Mutational variants of a nanobody modelled against a Brevibacterium toxin component

Target, the toxin component of a Brevibacterium toxin-antitoxin system: MDIEATLTEWEDGCDLVISAVAPVDRATVWSYVTDPDSASQWFAPWSRDDDVVTFDFDGEQLTGEIMGSEDERFFLLELPFGRVGLSVGEQTPDSTRLTVTHTFATCEEAAHTVPEIGPVWDTHLRALLTELGVKNVDIDEDSQARMYANLTVEDQ

Starting nanobody (VHH): QVQLQESGGGLVQAGGSLTLSCAVSGLTFINYIMGWFRQAPGKEREFVAAIGLTRSRTYYTDSVKGRFTISRDNAKNTVFLQMNSLKPEDTAVYYCAARLAFDRSGPYDPDAYYYWGQGTQVTVSS

Modelled complex:
Amino acid sequence: MDIEATLTEWEDGCDLVISAVAPVDRATVWSYVTDPDSASQWFAPWSRDDDVVTFDFDGEQLTGEIMGSEDERFFLLELPFGRVGLSVGEQTPDSTRLTVTHTFATCEEAAHTVPEIGPVWDTHLRALLTELGVKNVDIDEDSQARMYANLTVEDQ
Amino acid sequence: QVQLQESGGGLVQAGGSLTLSCAVSGLTFINYIMGWFRQAPGKEREFVAAIGLTRSRTYYTDSVKGRFTISRDNAKNTVFLQMNSLKPEDTAVYYCAARLAFDRSGPYDPDAYYYWGQGTQVTVSS
């Protein structure tokens, strides 16, 4: 099982895009992503009041705003550290592409930040894959660091 | 309950070495940038070093570059500060601190660090 990561430049920003394919149908993947009990296993406990989502990191709370969502497709959050999206796409009826996106104002900012934040997202995505029953998702620390230290902007 | 506990301080001659350790419990270690700060008598607490989730992302104040090395062991929830070529001006109480990796602040600002240890004294004699 391979996780893929890229930096993608847009007119008004730069995205860190991390994706993996899980041999699990889209509806099931979406339930593991969005259910608060499941989310507490791979990411952090969370709660929602209207468009406001609060994550609890060991007693420290981070609050974000839902900027958009569509059931079984995606959600987009505005968080204090940037805009973060998660999407699920059908590869086959029995497999799903999970994509995490973290948007930065510029690719220069992304290049400075991704070596730090990329391994954090990578670790949480691997935890989600484990919750979905995917095997062999572990990565050694040095390989993970190299993966995010060496990203270059890809042309689209 | 989050706890950060420093150890390894002591008295050492100038030019000597010490290794500080910080044992961390009660938090999800992979979400945190770990840092070392120090405070000499009559001075404000100052940034020394910080390390992100991976060992390769490190930050140092200019006066310790090349002499101090920060590292972390994620399996043991422990962060270390190897201090070589110690000088009398390195004399201070050294504090371990933790901040979320998701914070946009740089690693240098003590106000961004949410959890703190009680400190360990390092004294460097002439």
């Amino acid at each position: 099982m391979d996780i893929e990561a890229t930096l993608t430049e847009w007119e008004d920003g730069c995205d860190l895009v991390i994706s993996a394919v899980a041999p699990v149908d889209r509806a099931t993947v979406w339930s593991y992503v969005t259910d608060p009990d499941s989310a507490s296993q791979w990411f952090a406990p969370w709660s929602r009041d209207d468009d406001v989502v609060t994550f609890d990191f060991d007693g420290e709370q981070l609050t974000g705003e839902i900027m958009g969502s569509e059931d079984e497709r995606f959600f987009l959050l505005e968080l204090p550290f940037g805009r973060v999206g998660l999407s699920v796409g059908e590869q086959t009826p029995d497999s799903t592409r999970l994509t995490v996106t973290h948007t930065f104002a510029t690719c220069e900012e992304a290049a400075h930040t991704v070596p730090e934040i990329g391994p954090v997202w990578d670790t949480h995505l691997r935890a989600l894959l484990t919750e979905l029953g995917v095997k062999n998702v572990d990565i050694d620390e040095d390989s993970q660091a190299r993966m995010y230290a060496n990203l270059t902007v890809e042309d689209q | 309950q989050v706890q950060l506990q420093e150890s390894g301080g002591g008295l050492v001659q100038a030019g000597g070495s010490l290794t500080l350790s910080c044992a961390v419990s009660g938090l999800t270690f992979i979400n945190y940038i770990m840092g070392w700060f120090r405070q000499a008598p009559g001075k404000e607490r100052e940034f020394v070093a910080a390390i992100g989730l991976t060992r390769s992302r490190t930050y140092y104040t200019d006066s310790v570059k090349g002499r101090f090395t920060i590292s972390r062991d994620n399996a043991k929830n422990t962060v270390f500060l190897q201090m070589n070529s110690l000088k009398p001006e390195d004399t201070a109480v050294y504090y371990c601190a933790a901040r979320l990796a998701f914070d946009r602040s740089g690693p240098y600002d003590p106000d961004a660090y949410y959890y703190w240890g009680q400190g360990t004294q390092v004294t460097v004699s002439s």

Residues are numbered sequentially along each chain, without an antibody numbering scheme. The site combines a largely helical, hydrophobic patch of the target (Phe57, Phe81, Pro119, Val120, Trp121) with acidic surroundings (Asp58, Glu60, Glu116, Glu141). Initially, the binder's CDR1 lies along target Phe57 and Asp58, CDR2 covers the helix bearing Pro119, and CDR3 sets Phe102 among the aromatic residues. All structures and outcomes here come from computation, and no affinity has been measured. Each variant is compared with the parent sequence, meaning the best design up to that point.

Variant 1. Tyr32→His in CDR1, together with Tyr114→Trp in CDR3, is predicted to disfavor binding. In the parent, Tyr32 hydrogen-bonds to target Asp58 and the Phe57 backbone, while Tyr114 rests against target Glu60. The variant cannot be placed reliably on the target, so its contacts are unknown. The shorter histidine may fall short of the tyrosine's partners, but either mutation could be responsible. Neither is kept.

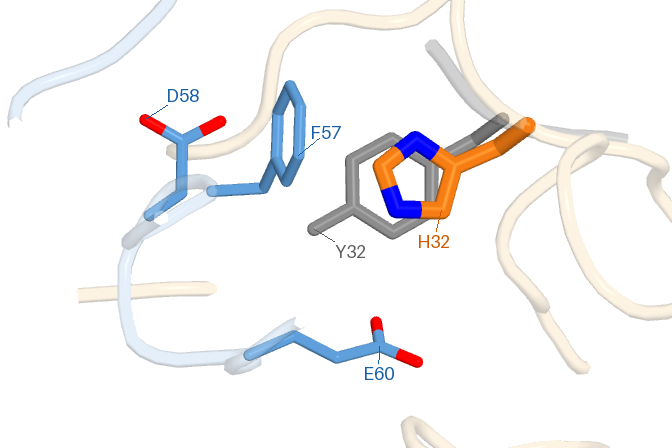
Tyr32→His near target Phe57, Asp58 and Glu60, with the old side chain in gray, the new one in orange and target residues in blue. Dashes in these pictures mark polar contacts in a single prediction; the description keeps to bonds found in a majority of the models.

Variant 2. Introducing Thr54→His in CDR2 gives an improvement in predicted binding. Threonine contacts target Pro119 and Ala145; histidine keeps Ala145, lies against Glu141 and hydrogen-bonds to Asp142. Nearby, binder Arg55 and Arg57 gain salt bridges to target Asp142 and Glu116, respectively, although binder Thr28 loses a hydrogen bond to target Asp58. A larger polar side chain appears to suit this acidic helix. His54 enters the parent sequence.

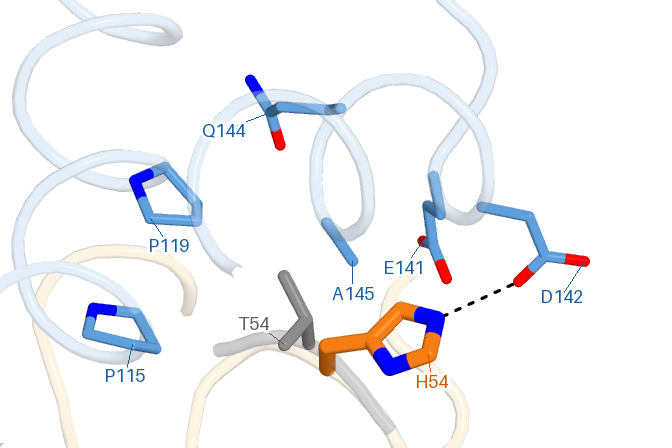
Thr54→His with target Pro119, Glu141, Asp142 and Ala145.

Variant 3. The Leu53→Trp variant, also in CDR2, seems in the model to bind more strongly than the parent sequence. Leucine contacts target Pro119 and Val120. Tryptophan stays against Pro119, and its backbone forms a hydrogen bond to target Glu116, while binder Phe102 loses contact with target Ile117. The broad indole ring probably covers the helix surface more fully and may settle the loop against it. Trp53 is carried forward.

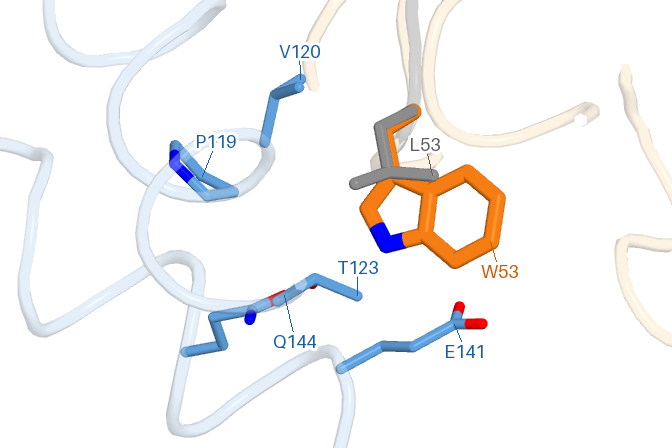
Leu53→Trp with target Pro119, Val120, Thr123, Glu141 and Gln144.

Variant 4. Gly52→Pro in CDR2 greatly weakens the predicted interaction. Glycine only grazes target Glu116, and proline makes no consistent contact. Among its binder neighbours, Trp53 loses the backbone hydrogen bond to target Glu116, Ile33 loses contact with that residue, and His54 loses its bond to target Asp142. New contacts, including a salt bridge from binder Arg55 to target Glu141, do not compensate. Proline's restricted backbone probably reshapes the loop, and Gly52 stays.

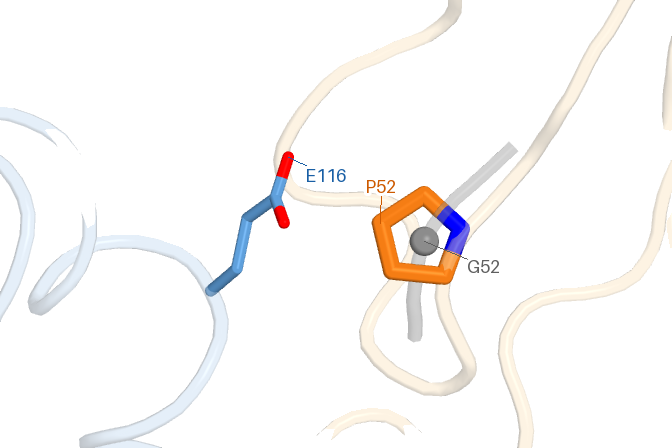
Gly52→Pro beside target Glu116.

Variant 5. Arg55→Tyr in CDR2 leaves the binder's modelled hold on the target looser. Tyrosine still touches and hydrogen-bonds to target Asp142, but the arginine's salt bridge is gone. Added contacts from binder Trp53 to target Ala145 and from binder Phe102 to target Ile117 do not make up the difference. This suggests that positive charge matters beside the aspartate. Arg55 is retained.

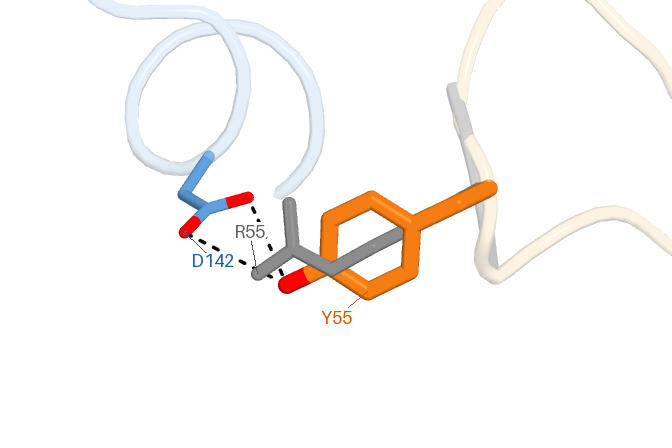
Arg55→Tyr beside target Asp142.

Variant 6. With Trp53→Pro and Arg57→Val in CDR2, predicted affinity is diminished relative to the parent sequence. Proline contacts target Glu116 and Val120, but lacks the tryptophan's Pro119 contact and backbone hydrogen bond to Glu116. Valine lies against target Pro115 and Glu116 without the arginine's salt bridge. Binder His54 also exchanges its bond to target Asp142 for one to the Glu141 backbone, and binder Tyr59 gains one to Glu116. The lost polar interactions plausibly explain the decline, which cannot be divided between the mutations. Both are discarded.

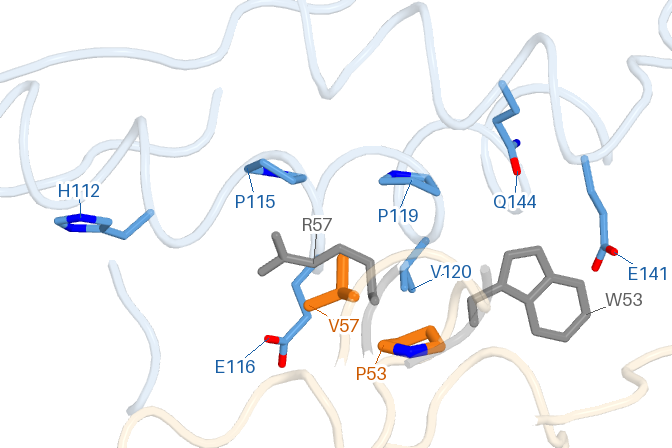
Trp53→Pro and Arg57→Val with target Pro115, Glu116, Pro119 and Val120.

Variant 7. Ile30→Leu in CDR1, combined with Arg104→Lys in CDR3, is predicted to favor binding. Isoleucine rests against target Val120 and Thr123, whereas leucine only brushes these and Ile139. Lysine keeps the contact with target Phe81 but gives up the arginine's hydrogen bond to its backbone, contact with target Phe104 and salt bridge to target Glu109. Binder Trp53 gains contact with target Val120, and binder Leu100 loses target Glu60. These changes, mostly losses, do not explain the improvement, and neither mutation can be credited alone. Both join the parent sequence.

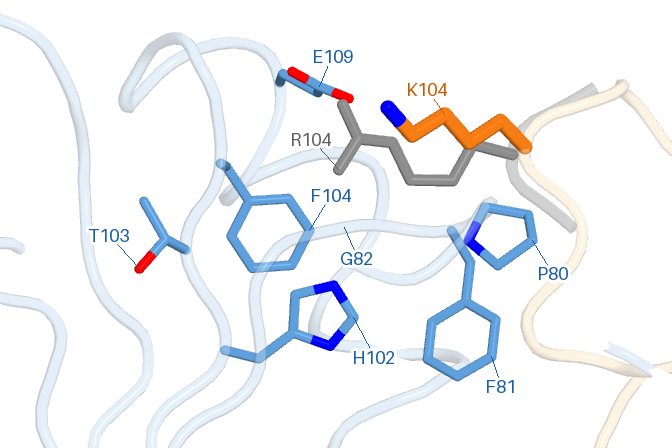
Arg104→Lys with target Pro80, Phe81, Phe104 and Glu109.

Variant 8. Introducing Leu100→Ile and Tyr114→Asn in CDR3 produces a large decline in predicted binding. Leucine contacts target Phe57 and Leu62, while isoleucine reaches only Phe57. Asparagine, like tyrosine, lies against target Glu60, and binder Lys104 gains a hydrogen bond to the target Phe81 backbone. Altered branching at position 100 or the missing ring at 114 could impair the fit, but the effects are not separated. The parent is unchanged.

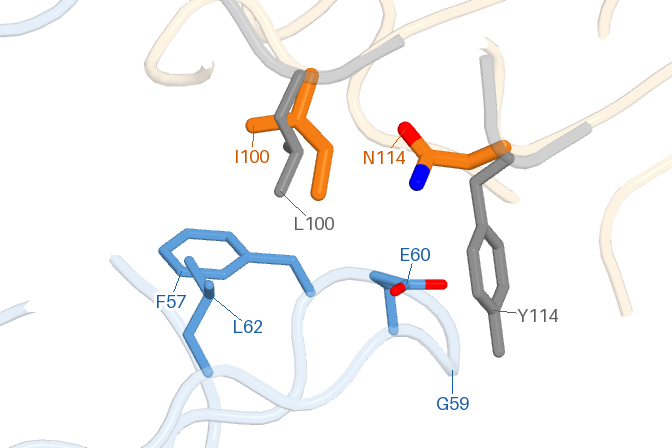
Leu100→Ile and Tyr114→Asn with target Phe57, Glu60 and Leu62.

Variant 9. The variant carrying Leu30→Ser in CDR1 and Ala101→His in CDR3 is expected to bind far less strongly than the parent sequence. Both original residues touch the target lightly, Leu30 at Val120, Thr123 and Ile139, and Ala101 at Glu116, Ile117 and Val120. No dependable binding arrangement emerges for the variant. Histidine may be too bulky so close to the helix, or serine may remove useful hydrophobic surface. Neither is adopted.

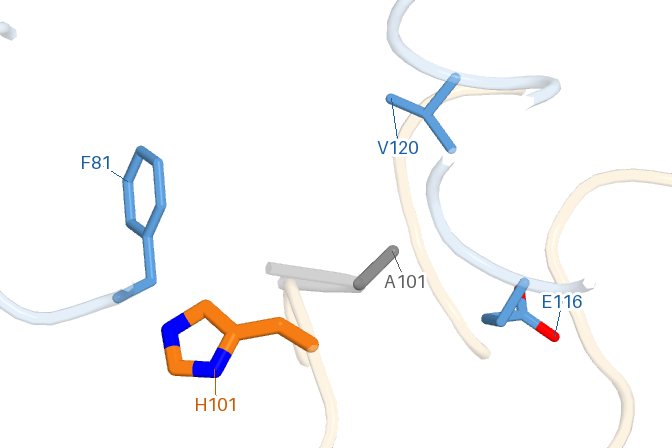
Ala101→His with target Phe81, Glu116 and Val120, the variant being laid onto the earlier design's pose.

Variant 10. Tyr32→Arg in CDR1 leaves the predicted strength of the interaction essentially unchanged. Arginine preserves the hydrogen bond to the target Phe57 backbone and replaces the tyrosine's hydrogen bond and packing at Asp58 with salt bridges to Asp58 and Glu60. Binder Thr28 and Leu100 regain their interactions with target Asp58 and Glu60, respectively. However, binder Asn31 loses its bond to target His124, and binder Phe102 loses target Phe57. Gains and losses apparently cancel, and Tyr32 remains.

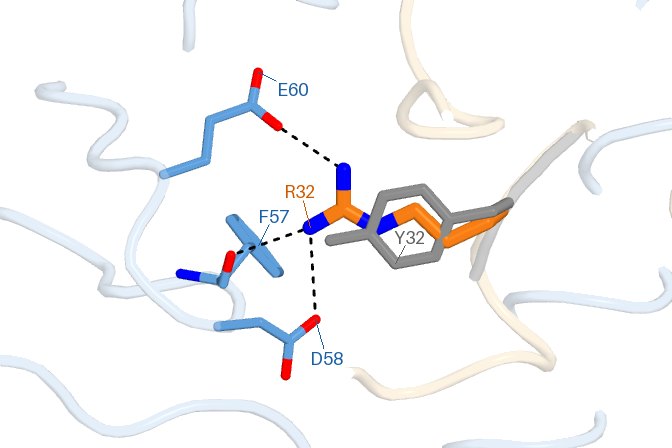
Tyr32→Arg with target Phe57, Asp58 and Glu60.

Variant 11. Asp103→Leu with Gly106→Ser, both in CDR3, leaves the modelled hold on the target much looser. Neither position makes a persistent target contact before or after mutation, and the only loss is between binder Trp53 and target Val120. The contacts do little to explain so large a decline, although a change in loop shape is possible. Both mutations are dropped.

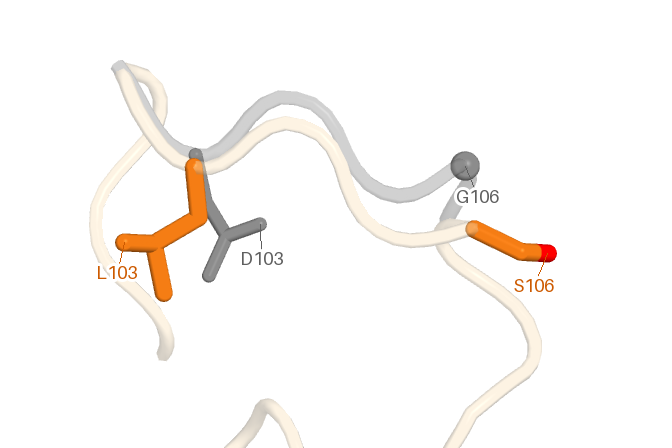
Asp103→Leu and Gly106→Ser, with no target residue close enough to be drawn.

Variant 12. For Asp103→Leu alone, predicted affinity is greatly diminished relative to the parent sequence. Leucine skims target Phe81, where aspartate has no stable contact. Binder Trp53 trades target Val120 for Ala145, and binder Leu100 gains target Glu60. This mutation is thus sufficient for a large loss, leaving the effect of Gly106→Ser unresolved. The aspartate may support the conformation of CDR3, and it is retained.

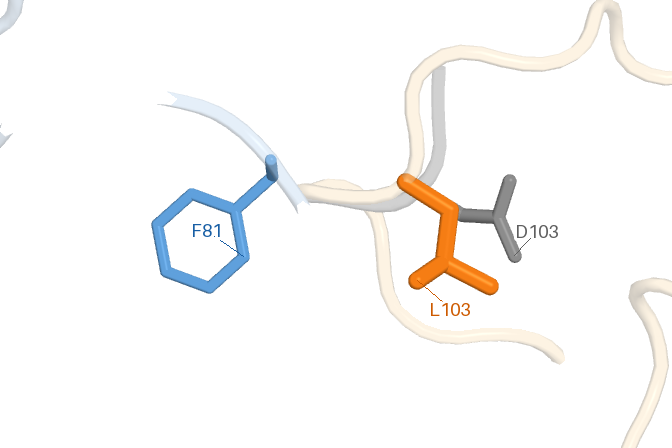
Asp103→Leu beside target Phe81.

Variant 13. His54→Ser with Arg55→Gly in CDR2 is predicted to disfavor binding strongly. In the parent, His54 contacts target Glu141 and Ala145, and both binder residues engage target Asp142, through a hydrogen bond and a salt bridge, respectively. The variant's position on the target is too uncertain to assign contacts. Shortening both side chains probably removes the attachment to this acidic helix, consistent with variants 2 and 5. The parent stands.

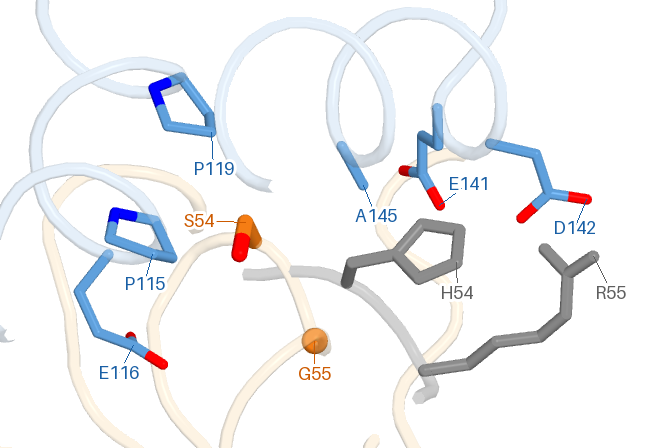
His54→Ser and Arg55→Gly with target Glu141, Asp142 and Ala145.

Variant 14. Introducing Pro107→Thr in CDR3 brings a steep decline in predicted binding. Neither residue contacts the target consistently, yet binder Ile33, Arg57 and Leu100 lose their packing against target Glu116, Pro115 and Leu62, respectively. New interactions form elsewhere, including binder Tyr59 with target Glu116 and binder Asp103 with target Phe81. This scattered rearrangement suggests that proline holds the loop in a useful shape. Pro107 stays.

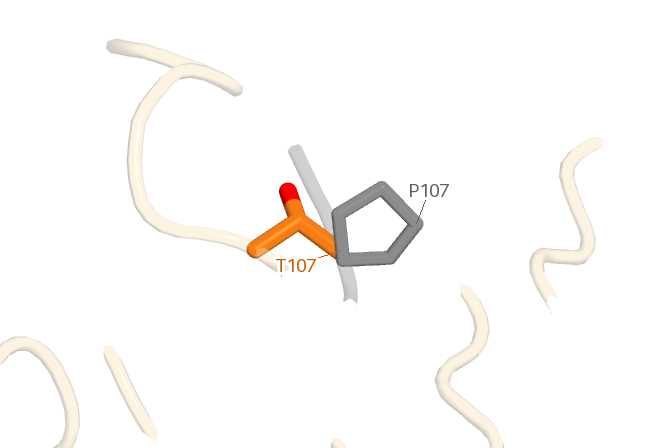
Pro107→Thr, with no target residue near enough to be shown.

Variant 15. The Tyr115→Arg variant in CDR3 appears in the model to bind far less strongly than the parent sequence. Both residues hydrogen-bond to the target Asp58 backbone, and arginine gains no salt bridge. Binder Leu30 gains contact with target Thr123 and His124, while binder Trp53 exchanges target Val120 for Ala145. These shifts do not account for the size of the loss; the aromatic ring may have a structural role. Tyr115 is kept.

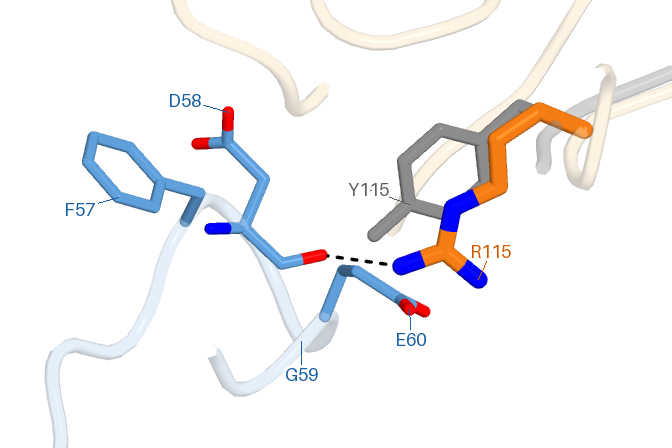
Tyr115→Arg with target Phe57, Asp58, Gly59 and Glu60.

Variant 16. Tyr108→Gly in CDR3 has little effect on the predicted interaction. Neither residue makes a lasting target contact, and no contacts change elsewhere. The side chain seems dispensable for modelled binding, but its removal offers no advantage, so the parent is unchanged.

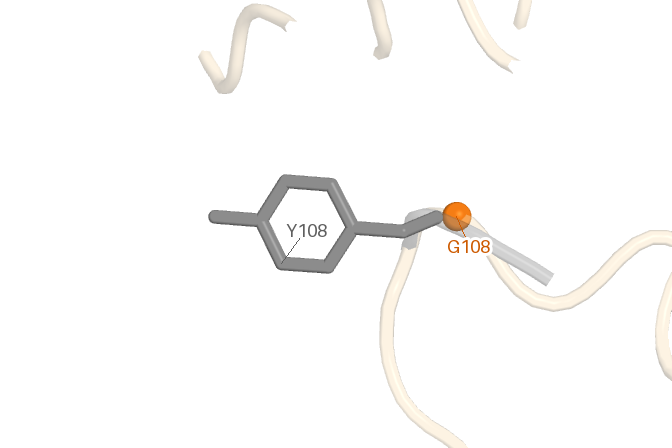
Tyr108→Gly, with no target residue within drawing range.

The best design overall is variant 7, which carries Ile30→Leu, Leu53→Trp, Thr54→His and Arg104→Lys. It is predicted to bind far better than the starting nanobody, and its interface is modelled with confidence.

Final sequence: QVQLQESGGGLVQAGGSLTLSCAVSGLTFLNYIMGWFRQAPGKEREFVAAIGWHRSRTYYTDSVKGRFTISRDNAKNTVFLQMNSLKPEDTAVYYCAARLAFDKSGPYDPDAYYYWGQGTQVTVSS

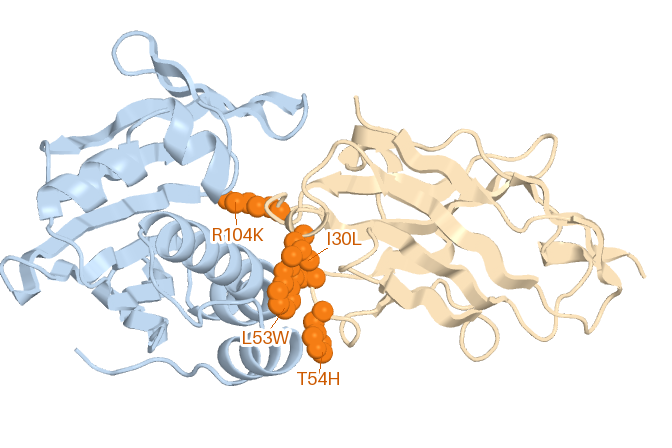
The final complex, with the target in pale blue, the binder in pale orange and side chains that differ from the start as orange spheres.

For this target, the predictions favor hydrophobic coverage of the central patch, bordered by hydrogen-bond donors and positive charges. In CDR2, they favor tryptophan at binder position 53 over target Pro119 and Val120, with histidine at 54 and arginine at 55 facing target Asp142. Binder Arg57 pairs with target Glu116, although it is never mutated alone. In CDR3 of the best design, binder Phe102, which is never varied, contacts target Phe57, Phe81, Val120 and Trp121, while binder Leu100 covers target Phe57 and Leu62. Along the target's Asp58 edge, a long hydrogen-bond donor, tyrosine or arginine, suits binder position 32, and tyrosine is preferred to arginine at 115.

The predictions disfavor proline at binder position 52, loss of the charge at 55, and shortening 54 and 55 together. They also favor preserving binder Asp103 and Pro107, which make no persistent target contact but may shape CDR3. Added positive charge brings no predicted gain at position 32 or 115, so nearby acidic residues alone are a poor guide to where it helps.